Changing a minibinder against a DUF4936 protein, one residue at a time

The target is a DUF4936 domain-containing protein from unclassified Betaproteobacteria.

Target sequence: MNYYVYYKLDPQAVLVARSRINELFEKIQQQFGVQGRWMRRRDDPTTYMEVYEGVKDETAFEAVMATEGPAVAPNRRLERFVSA

Starting binder sequence: SRRTKRRIRRLLERAEELAEELKGLPMPEEELEEIIYQVKVLKKKLEKIEANEEETEEVEEEEEKFLKLMKAAVEALKALIRLVERKARAAAA

Backbone model:
Amino acid sequence: MNYYVYYKLDPQAVLVARSRINELFEKIQQQFGVQGRWMRRRDDPTTYMEVYEGVKDETAFEAVMATEGPAVAPNRRLERFVSA
Amino acid sequence: SRRTKRRIRRLLERAEELAEELKGLPMPEEELEEIIYQVKVLKKKLEKIEANEEETEEVEEEEEKFLKLMKAAVEALKALIRLVERKARAAAA
Repeated sequence: MNYYVYYKLDPQAVLVARSRINELFEKIQQQFGVQGRWMRRRDDPTTYMEVYEGVKDETAFEAVMATEGPAVAPNRRLERFVSA
Repeated sequence: SRRTKRRIRRLLERAEELAEELKGLPMPEEELEEIIYQVKVLKKKLEKIEANEEETEEVEEEEEKFLKLMKAAVEALKALIRLVERKARAAAA
């Protein structure tokens, strides 16, 4: 499964969020063998996206994201995509 | 207060020093540019706070909130430096 998680961040909070993203990416890599990527939307630079591709244990991944994700940002949207 | 503003200014100066330290480390140039921009965002916020001479309870609360944010930002930059240094050592081994 491929996961795309997006949210808005106040510009003042971005440095702290970056640190928390690095911590989250380490946990996801250790537990799921997946390297996260962190992106900023070009046309709305307050919007950020986390990308995790090739996740096998969906139930465990979604549980970790629900628990650990809020430390990065509030009001997170999670979308699930498969290969077309 | 002037005291709170001075504490925030010292933390911003520390953040600028840490960002300068990152320039000497092996990291992607685009990521470095983003971090430098993010420090500038904090600097602009501080400049607005310094320009406001009001001492109302609401202003003091805003200053204390930003002081906490600046402390967290400095810790985040320190953590980033440790991460980049760890990766550099692993690459050299």

All structures and outcomes here are computed, so statements about binding describe how good an interface is predicted to be, with no experiment behind them.

What happens with A73Y, which puts a large aromatic ring on the binder's third helix? The original Ala73 only grazes the target's Leu15 and Val16. Predicted affinity decreases sharply, and the starting design remains the baseline. With Tyr73, the binder cannot be placed on the target with confidence. A likely reading is that the two proteins lie too close here to admit a ring, so even a lightly touching alanine need not have room to grow.

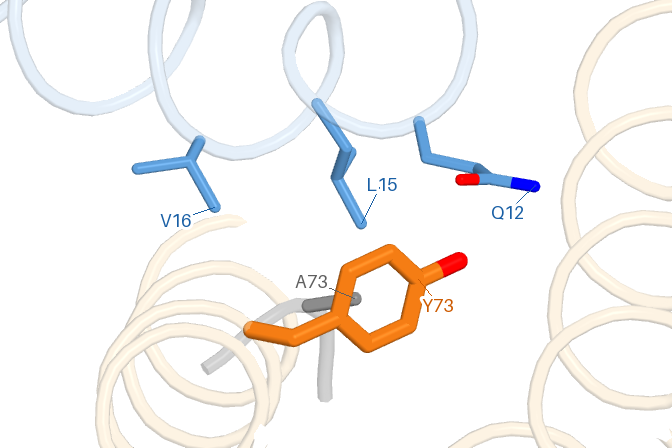
A73Y is shown with the old side chain in gray, the new one in orange, and the target's Gln12, Leu15 and Val16 in blue. Only one of the repeated predictions is pictured each time, with dashes for its possible hydrogen bonds; the text follows the consensus of the predictions, so the two can differ.

How does trading a charge for a ring, E34F, play out on the second helix? The binder's Glu34 forms a salt bridge with the target's Arg40. The result is a decrease in predicted affinity, and the change is dropped. Phe34 lies against the target's Val14, Arg40 and Tyr48, but the bridge is gone, and the binder's Ile35 loses contact with the target's Arg18. The bulky ring may win its contacts at the expense of the packing next door.

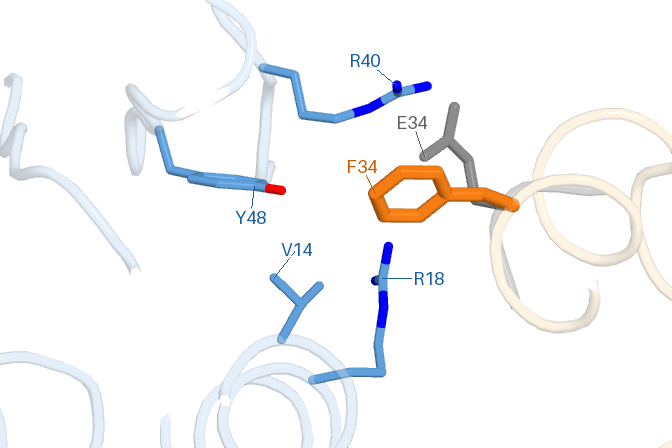
E34F appears with the target's Val14, Arg18, Arg40 and Tyr48.

What does L69Y do on the third helix, where the binder's Leu69 rests against the target's Gln12? It brings a large decrease in predicted affinity, so leucine stays. Tyr69 still meets Gln12, and the binder's Lys45 even gains a hydrogen bond to that same residue. These contacts do not explain the loss.

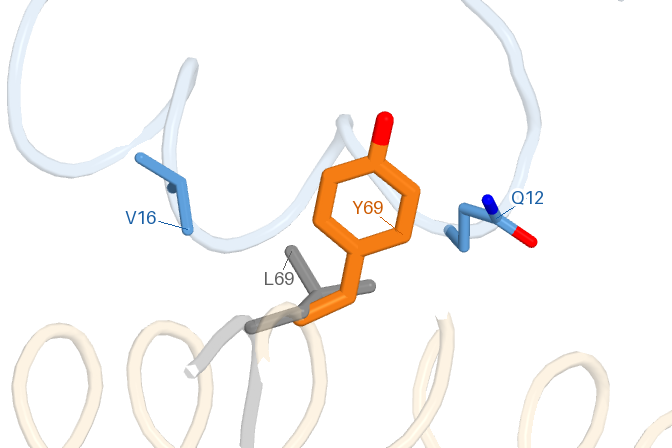
L69Y is drawn beside the target's Gln12 and Val16.

And A76H, further along that helix? The binder's Ala76 brushes the target's Leu15, Val16 and Ser19. Predicted affinity decreases steeply, leaving the baseline as it is. No reliable bound arrangement emerges for the His76 variant. Histidine is both bigger and more polar than alanine, and it probably cannot be accommodated so near the target's hydrophobic side chains.

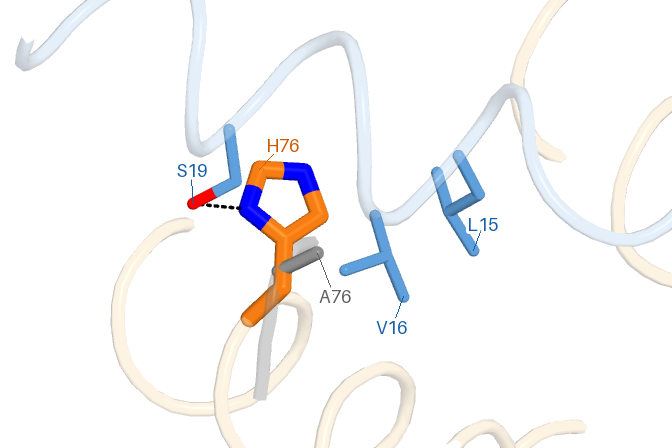
A76H is shown with the target's Leu15, Val16 and Ser19.

Does it matter if K45L removes a positive charge from the second helix? The binder's Lys45 leans on the target's Gln12. Predicted affinity stays about the same, and the baseline keeps its lysine. Leu45 touches Gln12 as well, which suggests that a stretch of hydrocarbon is enough for this contact, with or without a charged tip.

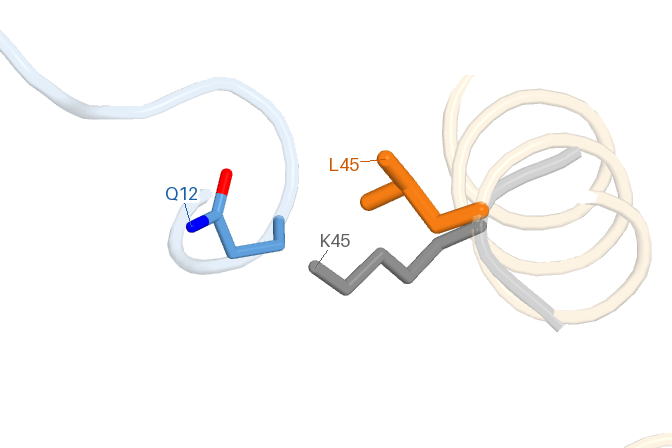
K45L is seen next to the target's Gln12.

What if V41R adds a positive charge one turn away? The binder's Val41 sits against the target's Pro11 and Gln12. Here predicted affinity decreases by a wide margin, and valine is retained. Arg41 keeps the contact with Pro11 but loses the one with Gln12. A compact, branched side chain seems to fit this end of the target helix better than a long, flexible, charged one.

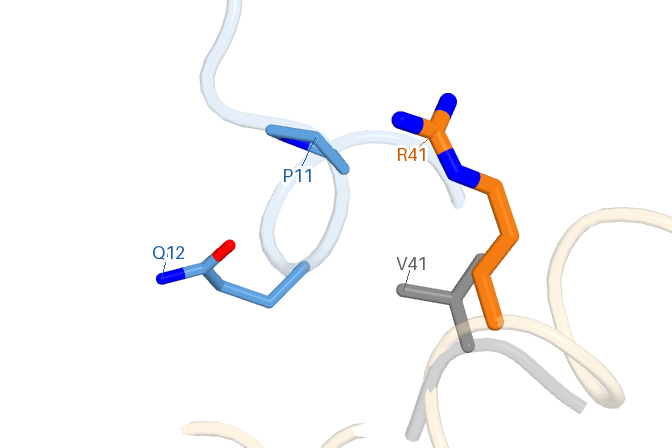
V41R appears beside the target's Pro11 and Gln12.

What comes of L80I, which keeps the size of a third-helix side chain and moves its branch point? The binder's Leu80 makes only glancing contact with the target's Arg18 and Asn22. Predicted affinity increases, and this design becomes the baseline. Ile80 now settles against Arg18. Arginine has a hydrocarbon stem beneath its charged head, and branching nearer the backbone may let isoleucine meet that stem more snugly.

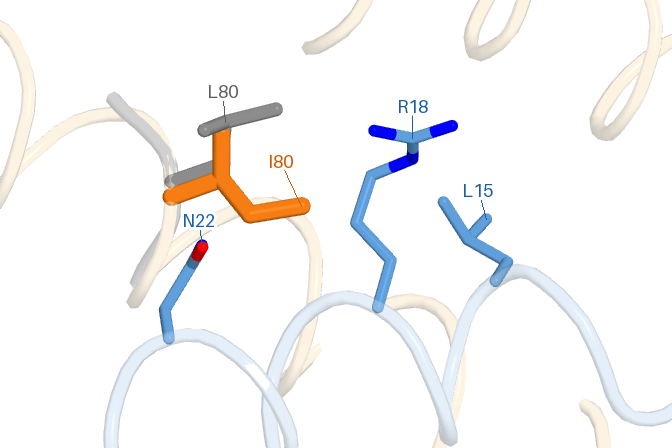
L80I is drawn with the target's Leu15, Arg18 and Asn22.

What should we expect from A19L, on the first helix? The binder's Ala19 has no consistent contact with the target. The trial yields an increase in predicted affinity, so A19L joins L80I in the baseline. Leu19 makes no lasting target contact either, although the binder's Val41 regains the contact with the target's Gln12 that it had in the starting design. The larger side chain may adjust how the binder's helices sit together, but the contacts alone do not establish a cause.

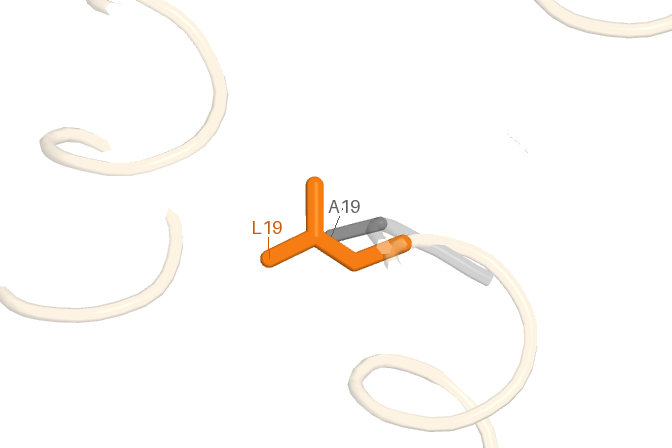
A19L is shown with no target residue close enough to be drawn.

How does the more flexible side chain of L83M fare? On the third helix, the binder's Leu83 lies against the target's Asn22. Predicted affinity hardly moves, and the change is not kept. Met83 holds the same contact, while the binder's Ala76 comes to rest on the target's Val16. Either hydrophobic side chain appears adequate at position 83, and the added contact brings no evident benefit.

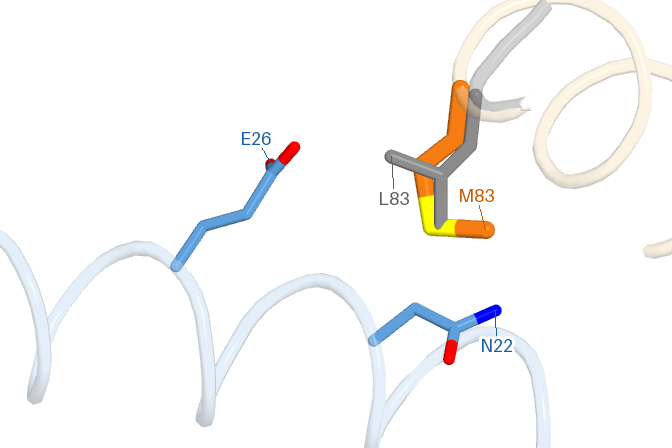
L83M appears with the target's Asn22 and Glu26.

What follows when Q38E turns an amide into an acid on the second helix? The binder's Gln38 lies across the target's Val14 and Leu15 and forms a hydrogen bond with its Arg18. Predicted affinity increases, and the change is carried into the baseline. Glu38 preserves the packing on Val14 and Leu15, and the link to Arg18 becomes a salt bridge. Glutamate has nearly the shape of glutamine, so it probably adds charge attraction without disturbing the fit.

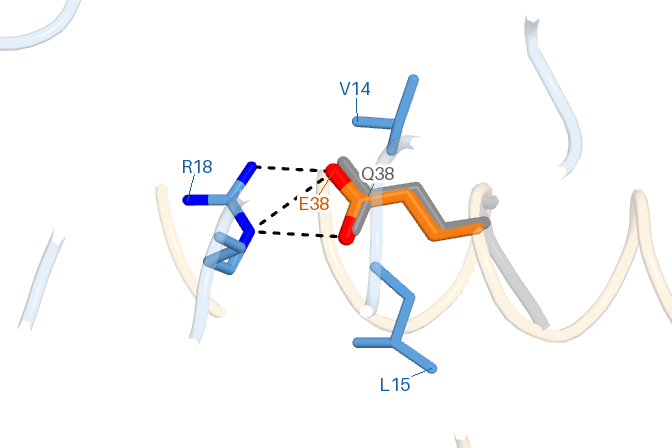
Q38E is shown with the target's Val14, Leu15 and Arg18.

What about reversing a charge with E34K? The binder's Glu34 is still paired with the target's Arg40. There is no appreciable shift in predicted affinity, and glutamate stays. Lys34 gives up the salt bridge and lies against the target's Arg18 instead. The bridge thus looks dispensable in this baseline, which suggests that the earlier loss with phenylalanine owed more to the ring than to the missing charge.

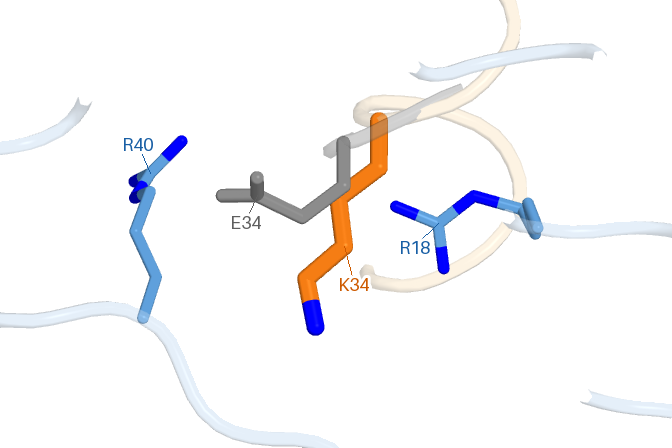
E34K is drawn near the target's Arg18 and Arg40.

How much does reach matter when E31D shortens an acid on the second helix by one carbon? The binder's Glu31 forms a salt bridge with the target's Arg18. Predicted affinity is essentially unchanged, and the baseline stands. Asp31 has no stable contact with the target. Perhaps the lost bridge costs little because the binder's Glu38 already offers Arg18 a negative partner.

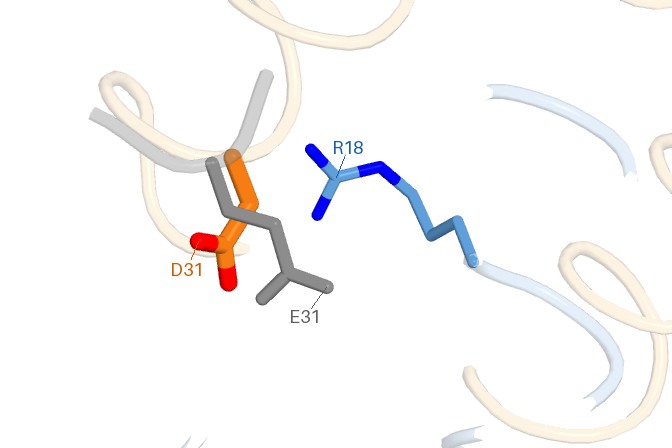
E31D is seen with the target's Arg18.

What is the effect of L77Q, a polar side chain of similar size on the third helix? The binder's Leu77 presses against the target's Leu15. A large decrease in predicted affinity follows, and the change is discarded. The Gln77 variant has no dependable placement on the target. Two leucines can shield each other from water, whereas an amide needs hydrogen-bond partners, so this spot likely depends on hydrophobic contact.

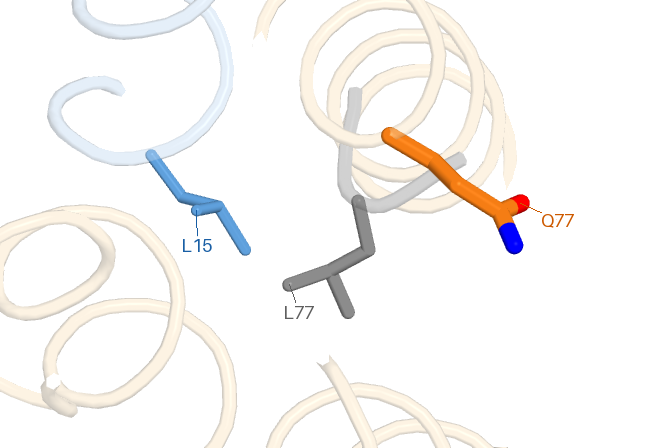
L77Q is shown near the target's Leu15, with the variant laid onto the baseline's pose.

What happens near the end of the third helix with R86N? The binder's Arg86 makes a salt bridge to the target's Glu26. Predicted affinity holds roughly level, and arginine remains in the baseline. The shorter, neutral Asn86 no longer keeps in touch with the target. Salt bridges exposed to water often contribute little, which may be the case here.

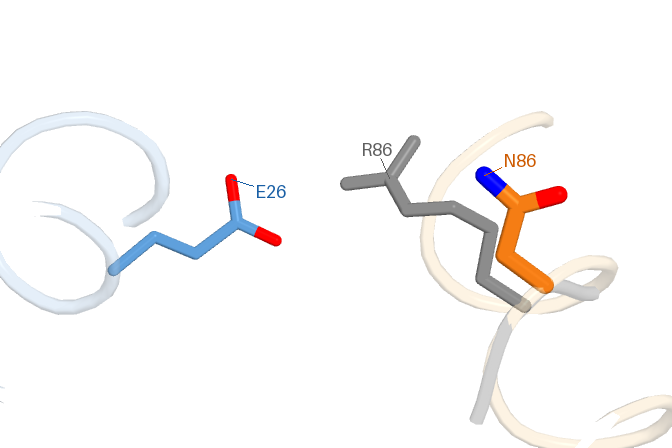
R86N appears with the target's Glu26.

Does the charge reversal E33R make a difference? The binder's Glu33 is on the second helix but has no regular partner on the target. Predicted affinity comes out much as before, so the change is left behind. Arg33 finds no partner either, and presumably neither charge is placed to influence the interface much.

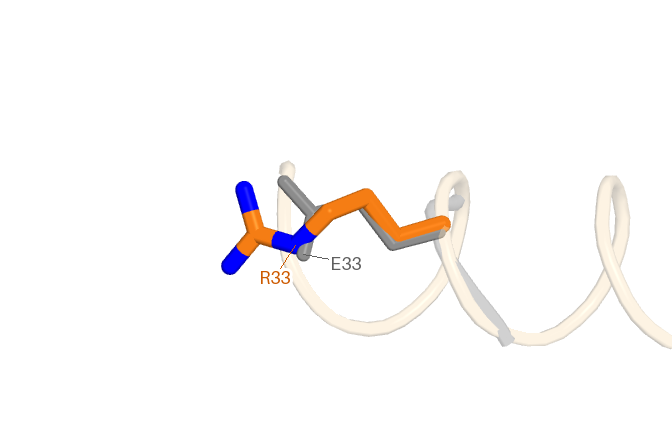
E33R is shown without target residues, as none is near enough to draw.

How does the design respond to extra bulk from A72L? In the baseline, Ala72 on the binder's third helix rests on the target's Val16. The trial leaves predicted affinity about where it was, and alanine is kept. Leu72 also rests on Val16. This position appears to have room for a larger side chain, though filling it earns nothing clear.

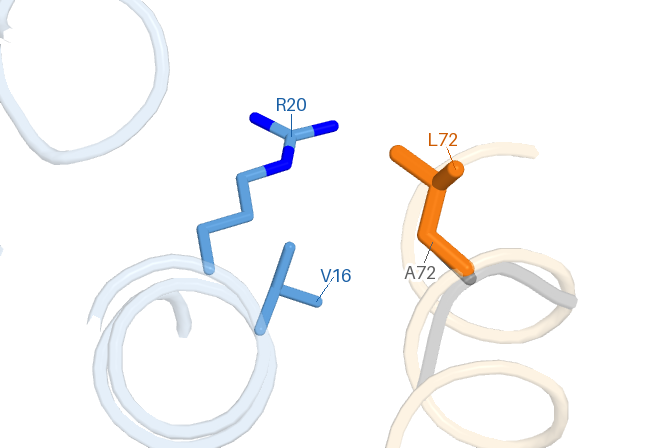
A72L is drawn beside the target's Val16 and Arg20.

What does one more carbon do in V39I? The binder's Val39, on the second helix, only skims the target's Leu15. Predicted affinity neither increases nor decreases appreciably, and the baseline is unaltered. Ile39 is still at the fringe of Leu15, while the binder's Ala76 loses its contact with that residue. The added carbon apparently does not reach anything useful.

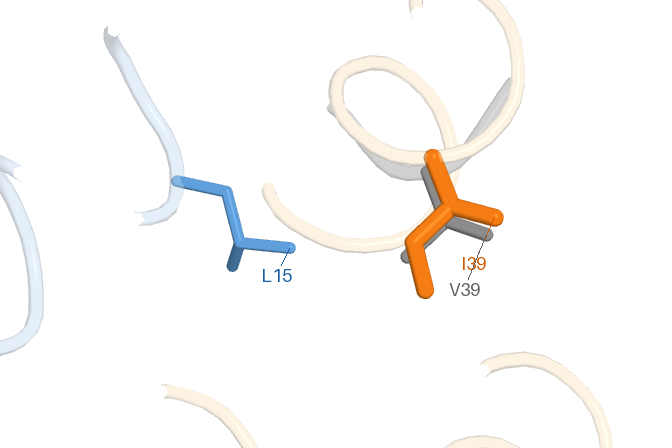
V39I is seen with the target's Leu15.

What about a flexible, charged side chain at position 76, through A76K? In the baseline, the binder's Ala76 is tucked against the target's Leu15. Predicted affinity decreases greatly, so alanine stays. The prediction gives no trustworthy complex for Lys76. Lysine and histidine differ in shape, but both are larger and more polar than alanine, so crowding, burial of a polar group, or both could account for the two results.

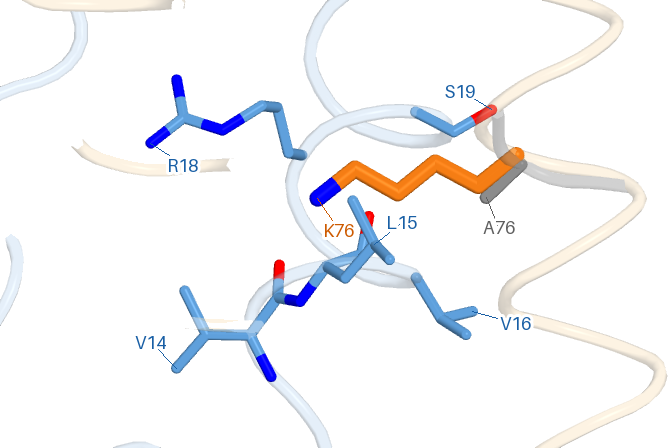
A76K is shown with the target's Val14, Leu15, Val16, Arg18 and Ser19, with the variant laid onto the baseline's pose.

The best design overall carries L80I, A19L and Q38E. Its predicted affinity is far higher than that of the starting design, and its interface is modelled with confidence.

Final binder sequence: SRRTKRRIRRLLERAEELLEELKGLPMPEEELEEIIYEVKVLKKKLEKIEANEEETEEVEEEEEKFLKLMKAAVEALKAIIRLVERKARAAAA

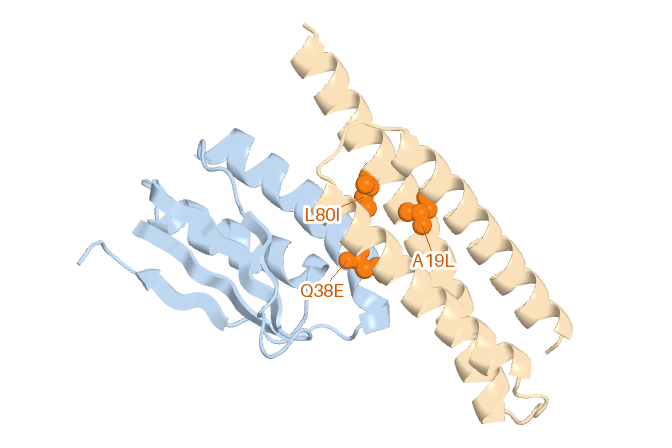
The whole final complex is shown with the target in pale blue, the binder in pale orange, and the side chains that differ from the start as orange spheres.

So what does this target want from a binder? The predictions favor laying the binder's second and third helices along the target's helical surface from Pro11 to Glu26, with particular care around its Leu15 and Arg18. Near Leu15, they favor a hydrophobic leucine at binder position 77 and small alanines at 73 and 76. Against Arg18, they favor isoleucine at binder position 80 and glutamate at 38, which combines packing with a salt bridge, while the binder's Ile35 lies alongside. At the target's Pro11 and Gln12 end, they prefer the modestly sized aliphatic side chains of the binder's Val41 and Leu69. Away from the interface, they favor leucine over alanine at binder position 19.

The predictions are more relaxed about the salt bridges from the binder's Glu31, Glu34 and Arg86, each of which can be given up singly at little cost, and they tolerate the changes tried at binder positions 33, 39, 45, 72 and 83. What they disfavor in the binder is an aromatic ring at 34, 69 or 73, arginine at 41, a larger polar side chain at 76, and a polar amide in place of Leu77.